Redesigning a minibinder against a PemK/MazF family toxin

The target is a type II toxin-antitoxin system toxin of the PemK/MazF family, from Micrococcaceae.

Target sequence: MDKLLQLQTFCSYKRWPALIVQDDLFAASESVTLLPLTSQLTDAPLLRVTVEPGQLTGLERVSQIMVDKLTTVRRSNLGQRIGRIDSKTMVAVEQSLAVFLGLGR
Starting binder: MDLSLKERKKELESTAERGIEIVKEEGGDPEEFLDQFRVVAIRVINKRAKDAKERKALVEIAIEVAKEVAKEYVGN

All the structures and outcomes below were computed by a structure prediction model, and none has been tested in the laboratory.

The first mutant, I22E+A41V+K53E, was predicted to weaken binding, so the starting design stayed the working design. I22, on the binder's first helix, had rested against the target's K69 and T71. A41, on the second helix, had only grazed L101 and L103, and K53, on the third, had no lasting contact. With all three mutations in place, the model could not settle on how the binder sits, so no new contacts can be read. Glutamate gives up the oily surface of isoleucine but could in principle suit a lysine such as K69, so the contacts do not say which mutation did the harm.

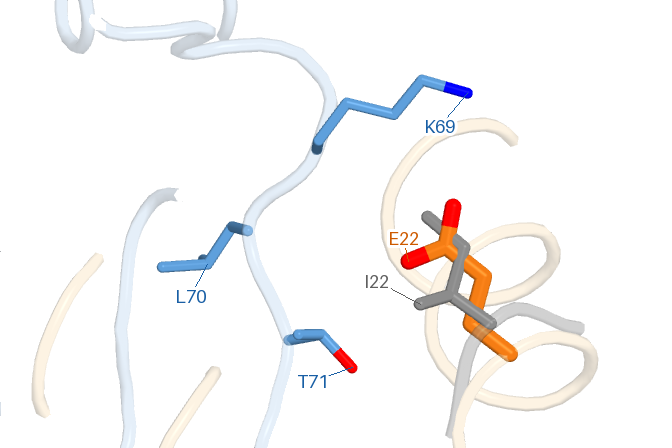
I22E on the binder, with the old side chain in gray, the new one in orange and the target's K69, L70 and T71 in blue. Dashes in these pictures mark polar contacts in a single prediction; only those that persist from model to model count as bonds in the text.

Next came G19W+R43M+V44M, and the modelled interaction got weaker. The working design did not change. G19, on the first helix, had lightly touched the target's L70 and T71. On the second helix, R43 had packed against L4 and formed a salt bridge with D23, while V44 had sat on A98 and L103. The mutant had no reliable predicted placement. One likely contributor is R43M, since methionine carries no charge and cannot pair with an acidic residue, but the three mutations were never separated.

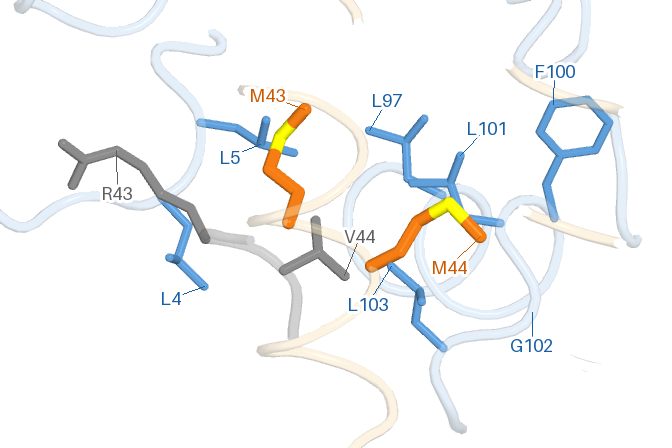
R43M and V44M laid onto the earlier design's pose, near the target's L4, L5, L97, F100, L101, G102 and L103.

The mutant G28I+V40L was predicted to strengthen binding, and it became the working design. G28 lies in the loop between the first two helices and had barely reached the target's T72. As isoleucine, it packed against S31, T72, V73 and R74. V40, on the second helix, had made no steady contact, whereas L40 reached L70. Elsewhere, the backbone of E26 gained a hydrogen bond to R74, E32 gained one to S29, and Q36 gained one to S31. The probable reason is added nonpolar surface at two places that had offered little, though the share of each mutation is unknown.

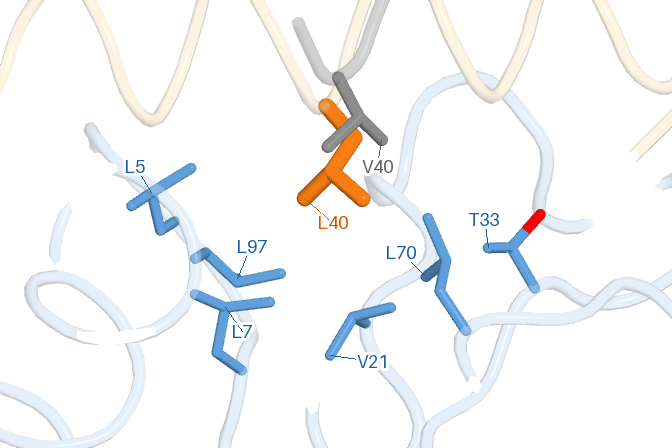
V40L on the binder, with the target's L5, L7, V21, T33, L70 and L97.

With D35V+Q36Y+A41W, the modelled interface deteriorated badly, and the mutant was set aside. All three positions are on the second helix. D35 had packed on the target's F26, and A41 had brushed L101 and L103. Q36 was far busier: its side chain had hydrogen-bonded to Q22, S29, S31 and T33, including the backbone of T33, and had also packed on Q22 and F26. The mutant's position on the target could not be predicted with confidence. Tyrosine has a single hydroxyl in place of glutamine's amide, so it probably could not replace that whole set of hydrogen bonds. How much the other two mutations added cannot be told.

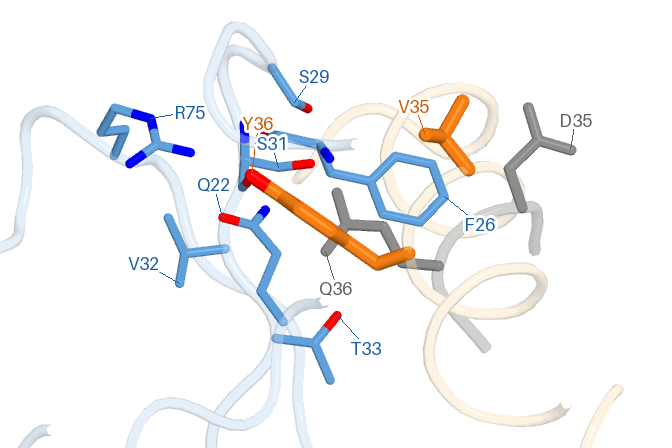
D35V and Q36Y laid onto the earlier design's pose, with the target's Q22, F26, S29, S31, V32, T33 and R75.

The mutant E11T+K47A was expected to enhance affinity, and both mutations were carried forward. On the first helix, E11 had packed on the target's G102, and T11 did the same. On the second helix, K47 had formed a salt bridge with E94, which A47 merely grazed. R8 gained contact with G102, and L12 with L103. A lost salt bridge would not normally be counted as a gain, so the contacts explain this result only in part. The model evidently did not need that lysine in this pairing of mutations.

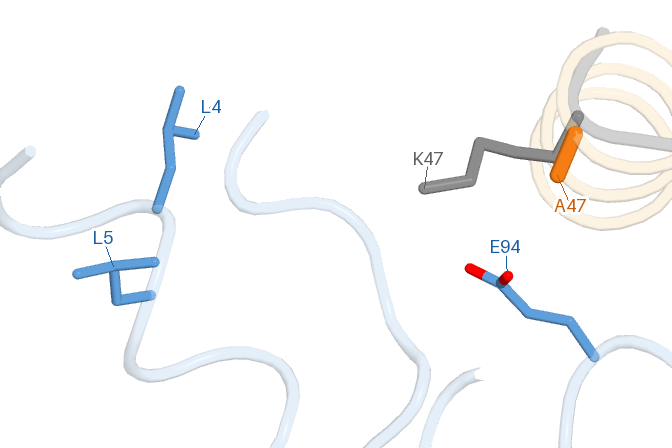
K47A on the binder, with the target's L4, L5 and E94.

D2S+L12D+A47Y was predicted to be strongly deleterious, and the working design stayed as it was. D2, in the loop before the first helix, had just touched the target's R105, and A47 had just touched E94. L12, on the first helix, had packed against L101 and L103. Again no trustworthy pose emerged. The clearest suspect is L12D, which would put a negative charge against two leucines, a poor exchange for a nonpolar contact. Its companions may also have contributed.

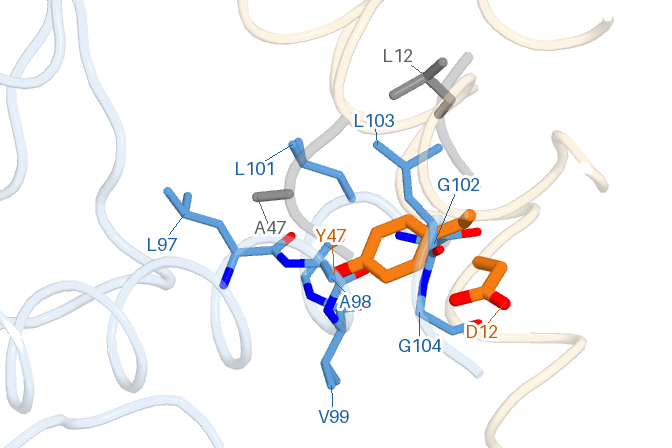
L12D and A47Y laid onto the earlier design's pose, near the target's L97, A98, V99, F100, L101, G102, L103 and G104.

The mutant G19M carried one mutation only, and it was predicted to strengthen binding by a large margin. It became the working design. G19 had no steady contact in the working design of the time, while M19 packed on the target's L70 and T71. Because nothing else was changed, the predicted gain belongs to this mutation. The likely reason is simple: glycine has no side chain to offer, and methionine supplies a long, nonpolar one.

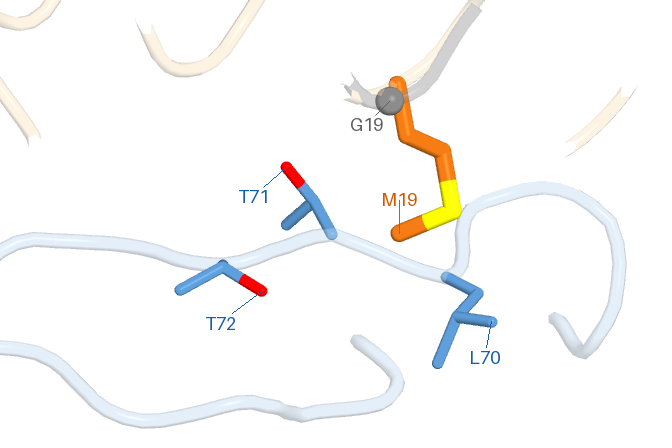
G19M on the binder, with the target's L70, T71 and T72.

For T11S+L40K+I45V, the modelled interaction became far weaker, and none of the three mutations was kept. T11 had packed on the target's G102, L40 on V21 and L70, and I45, also on the second helix, on L103. The mutant's pose was too uncertain to interpret. L40K probably hurt, because it would set a charged group against nonpolar V21 and L70. T11S and I45V are milder changes in size, but neither was tested alone.

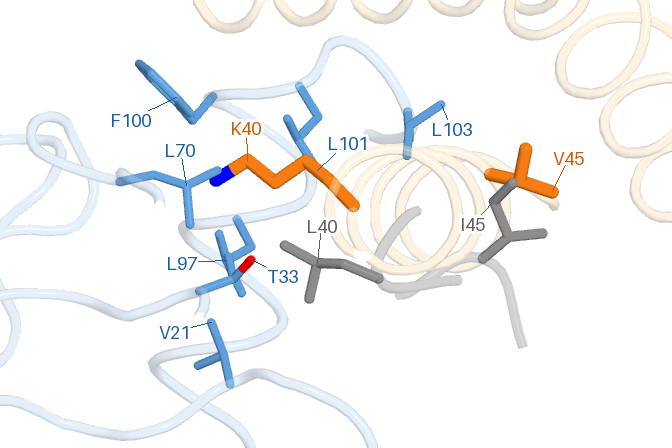
L40K and I45V laid onto the earlier design's pose, with the target's V21, T33, L70, L97, F100, L101 and L103.

I22E+E26Q+A41V was predicted to be beneficial, and it became the working design. Two of these mutations had appeared in the first mutant, there alongside K53E and in a different background. By now I22 only grazed the target's T71, and E22 hydrogen-bonded to it. The side chain of Q26 gained a hydrogen bond to the backbone of T72, while the residue's own backbone kept its bond to R74. V41 packed on L103, which A41 had barely met. There were losses too, among them L12's contact with L103 and I28's with T72. The new polar contacts to the threonines may account for the gain, but credit cannot be divided among the three.

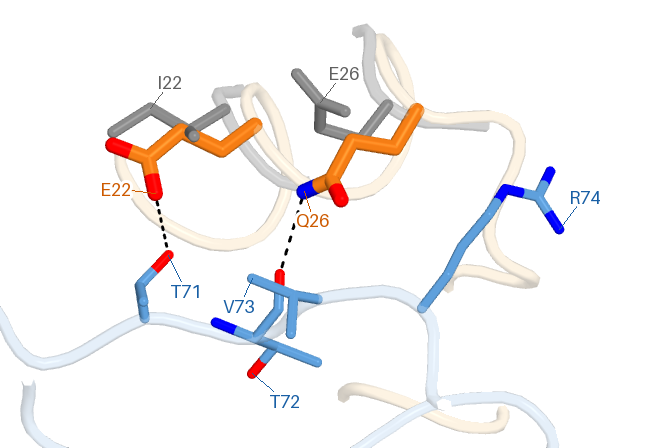
I22E and E26Q on the binder, with the target's T71, T72, V73 and R74.

Then L12K+A47L+R48Q was expected to reduce affinity severely, so the working design was retained. L12 had packed on the target's L101, A47 had skimmed E94, and R48, on the second helix, had lain against E94, Q95 and A98. No dependable arrangement was predicted for the mutant. As with aspartate earlier, lysine at position 12 would bring a charge to a leucine contact, which is the most plausible weakness here. The effects of A47L and R48Q remain unresolved.

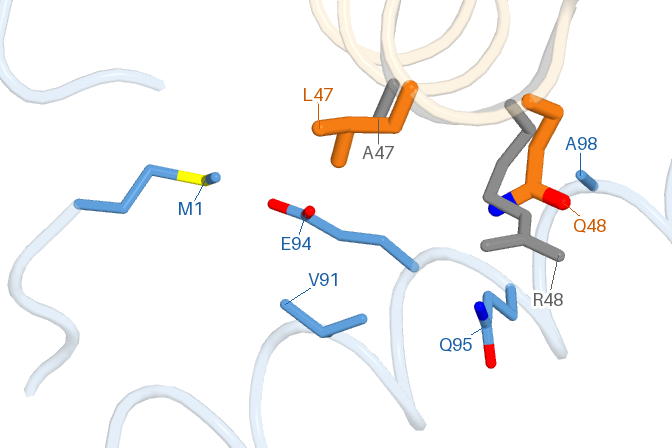
A47L and R48Q on the binder, with the target's M1, V91, E94, Q95 and A98.

In P30I+F37Y+R48T, the modelled interface improved, and the mutant became the working design. All three mutations are on the second helix. P30 had no steady contact with the target, and neither did I30. F37 had packed on L101, which Y37 only grazed. T48 kept contact with Q95 and A98 but gave up E94. Elsewhere, R8 and L12 regained or gained contact with L103, and I28 returned to T72, while T15 lost F100 and R18 lost its hydrogen bond to the backbone of L70. These exchanges are mixed, and they do not clearly explain the gain.

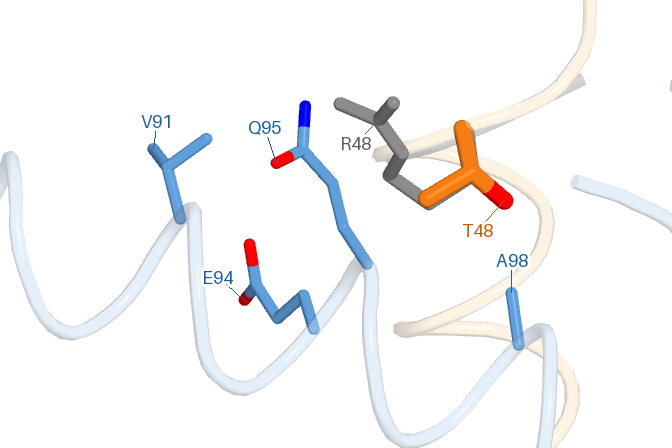
R48T on the binder, with the target's V91, E94, Q95 and A98.

T11R+R43Y+I45S was predicted to weaken binding, and the working design was kept. R11 exchanged contact with the target's G102 for a hydrogen bond to the backbone of V99. R43 had by now packed on L7 and paired with E94 in a salt bridge. Y43 touched L7, M90 and E94 and hydrogen-bonded to E94, but it has no positive charge. I45 had packed on L103, and S45 had no steady contact at all. The loss of that nonpolar contact, along with the salt bridge, probably outweighed the new hydrogen bonds.

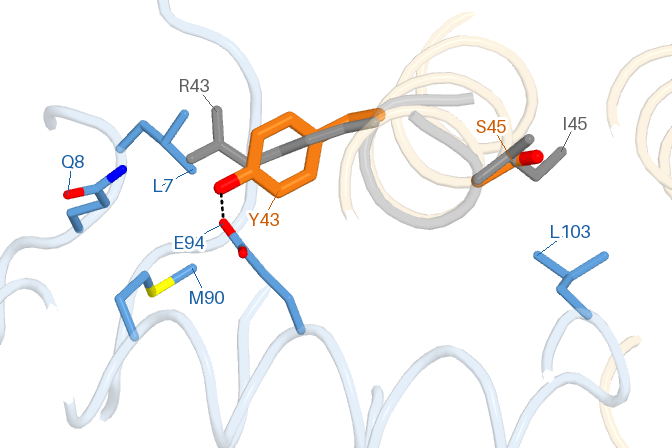
R43Y and I45S on the binder, with the target's L7, Q8, M90, E94 and L103.

The mutant E22Q+F33I+D35E was predicted to be deleterious, so its mutations were dropped. E22 had hydrogen-bonded to the target's T71, whereas Q22 only brushed L70 and T71. On the second helix, I33 still packed on T72 as F33 had, and E35 still packed on F26 as D35 had. Q26 lost its side-chain hydrogen bond to the backbone of T72, and Q36 lost its bond to S29. The fading of these polar contacts is a reasonable explanation, though it cannot be pinned on one mutation.

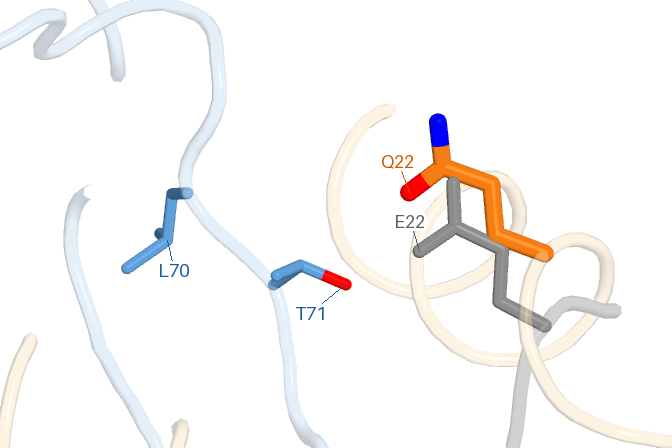
E22Q on the binder, with the target's L70 and T71.

With E22N+Q36L, affinity was expected to fall sharply, and the working design did not change. E22 had held its hydrogen bond to the target's T71. Q36 had bonded to Q22, S29, S31 and T33, and to the backbone of S31, while packing on Q22 and F26. The model gave no firm placement for the mutant. Leucine is close to glutamine in size but cannot form side-chain hydrogen bonds, so Q36L is a likely cause, with E22N possibly adding to it.

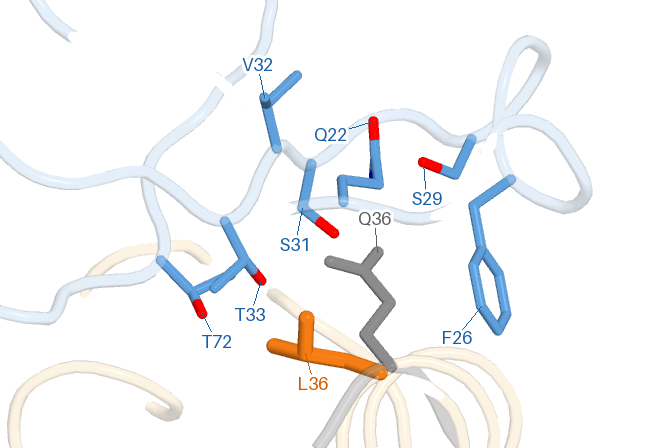
Q36L laid onto the earlier design's pose, with the target's Q22, F26, S29, S31, V32, T33 and T72.

Q26N+Q36N was also predicted to weaken binding, and both glutamines were retained. Here the pose could be read. N36 still packed on the target's Q22 and F26 and hydrogen-bonded to Q22, but its bonds to S29, S31 and T33 were gone. N26 kept only the backbone hydrogen bond to R74 and lost the side-chain bonds to the backbone of T72 and R74. Asparagine has the same amide as glutamine on a shorter side chain, so reach is the probable shortfall at both positions.

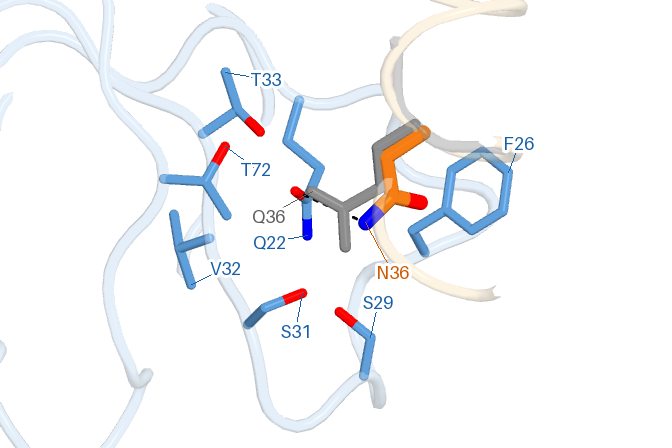
Q36N on the binder, with the target's Q22, F26, S29, S31, V32, T33 and T72.

For M19F+E32D+L58F, the modelled interface deteriorated greatly, and the working design stood. F19 packed on the target's L70 and F100 instead of L70 and T71. D32 kept hydrogen bonds to S29 and S31 but lost E32's bond to the backbone of S31. F58, on the third helix, packed on L103, which L58 had barely met. Meanwhile F33 lost T72, and R43 lost its salt bridge with E94. Those losses fit the direction of the result, but the contacts do not account for its size.

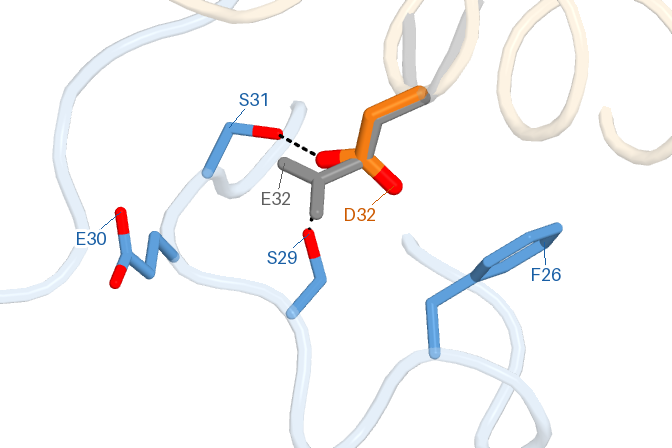
E32D on the binder, with the target's F26, S29, E30 and S31.

The best design was therefore the mutant that added P30I+F37Y+R48T, with the earlier accepted mutations beneath it. It was predicted to bind far more strongly than the starting design.

Final binder: MDLSLKERKKTLESTAERMIEEVKEQGIDIEEFLDQYRVLVIRVINATAKDAKERKALVEIAIEVAKEVAKEYVGN

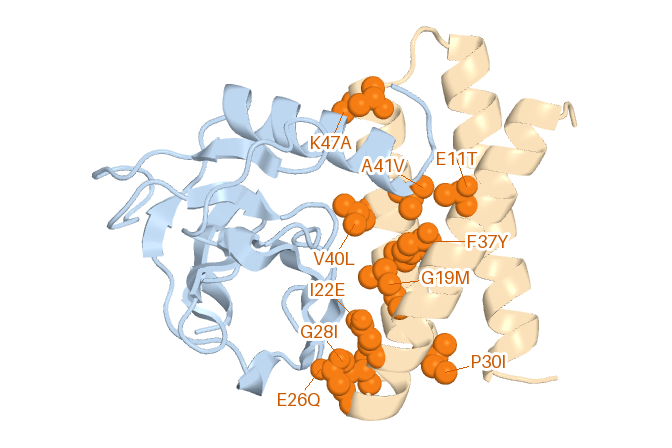
The whole final complex, with the target in pale blue, the binder in pale orange and the side chains that differ from the start as orange spheres.

What do the predictions favor against this target? The firmest lesson is at position 19, where methionine, tested alone, gave a large predicted gain by covering L70 and T71. Tryptophan and phenylalanine there appeared only in losing mutants with other mutations, so a larger aromatic side chain is unproven rather than excluded.

Position 36 favors glutamine, whose length and amide serve Q22, S29, S31 and T33 together. Tyrosine, leucine and asparagine all came up in losing mutants, each with companions. Nearby, E32 also bonds to S29 and S31, and isoleucine at 28 offers nonpolar contact to the strand residues T72 and V73.

Along the first helix, position 12 calls for a nonpolar side chain against L101 and L103, and both aspartate and lysine there belonged to badly losing mutants. Glutamate at 22 and glutamine at 26 suit the threonines T71 and T72, but glutamate at 22 was in one losing mutant as well as a winning one, so its value may depend on its surroundings.

On the second helix, leucine at 40 suits V21 and L70, and isoleucine at 45 suits L103. Arginine at 43 can pair with an acidic residue, D23 or E94, and neither methionine nor tyrosine was in a winning mutant. By contrast, lysine at 47 and arginine at 48 could be replaced by alanine and threonine in winning mutants, so not every charge near E94 is needed.

The things to avoid are charges facing the leucine patches, and shortened or nonpolar replacements where glutamine makes several hydrogen bonds. Most of these lessons come from mutations made together, so single mutations would be the natural way to test them.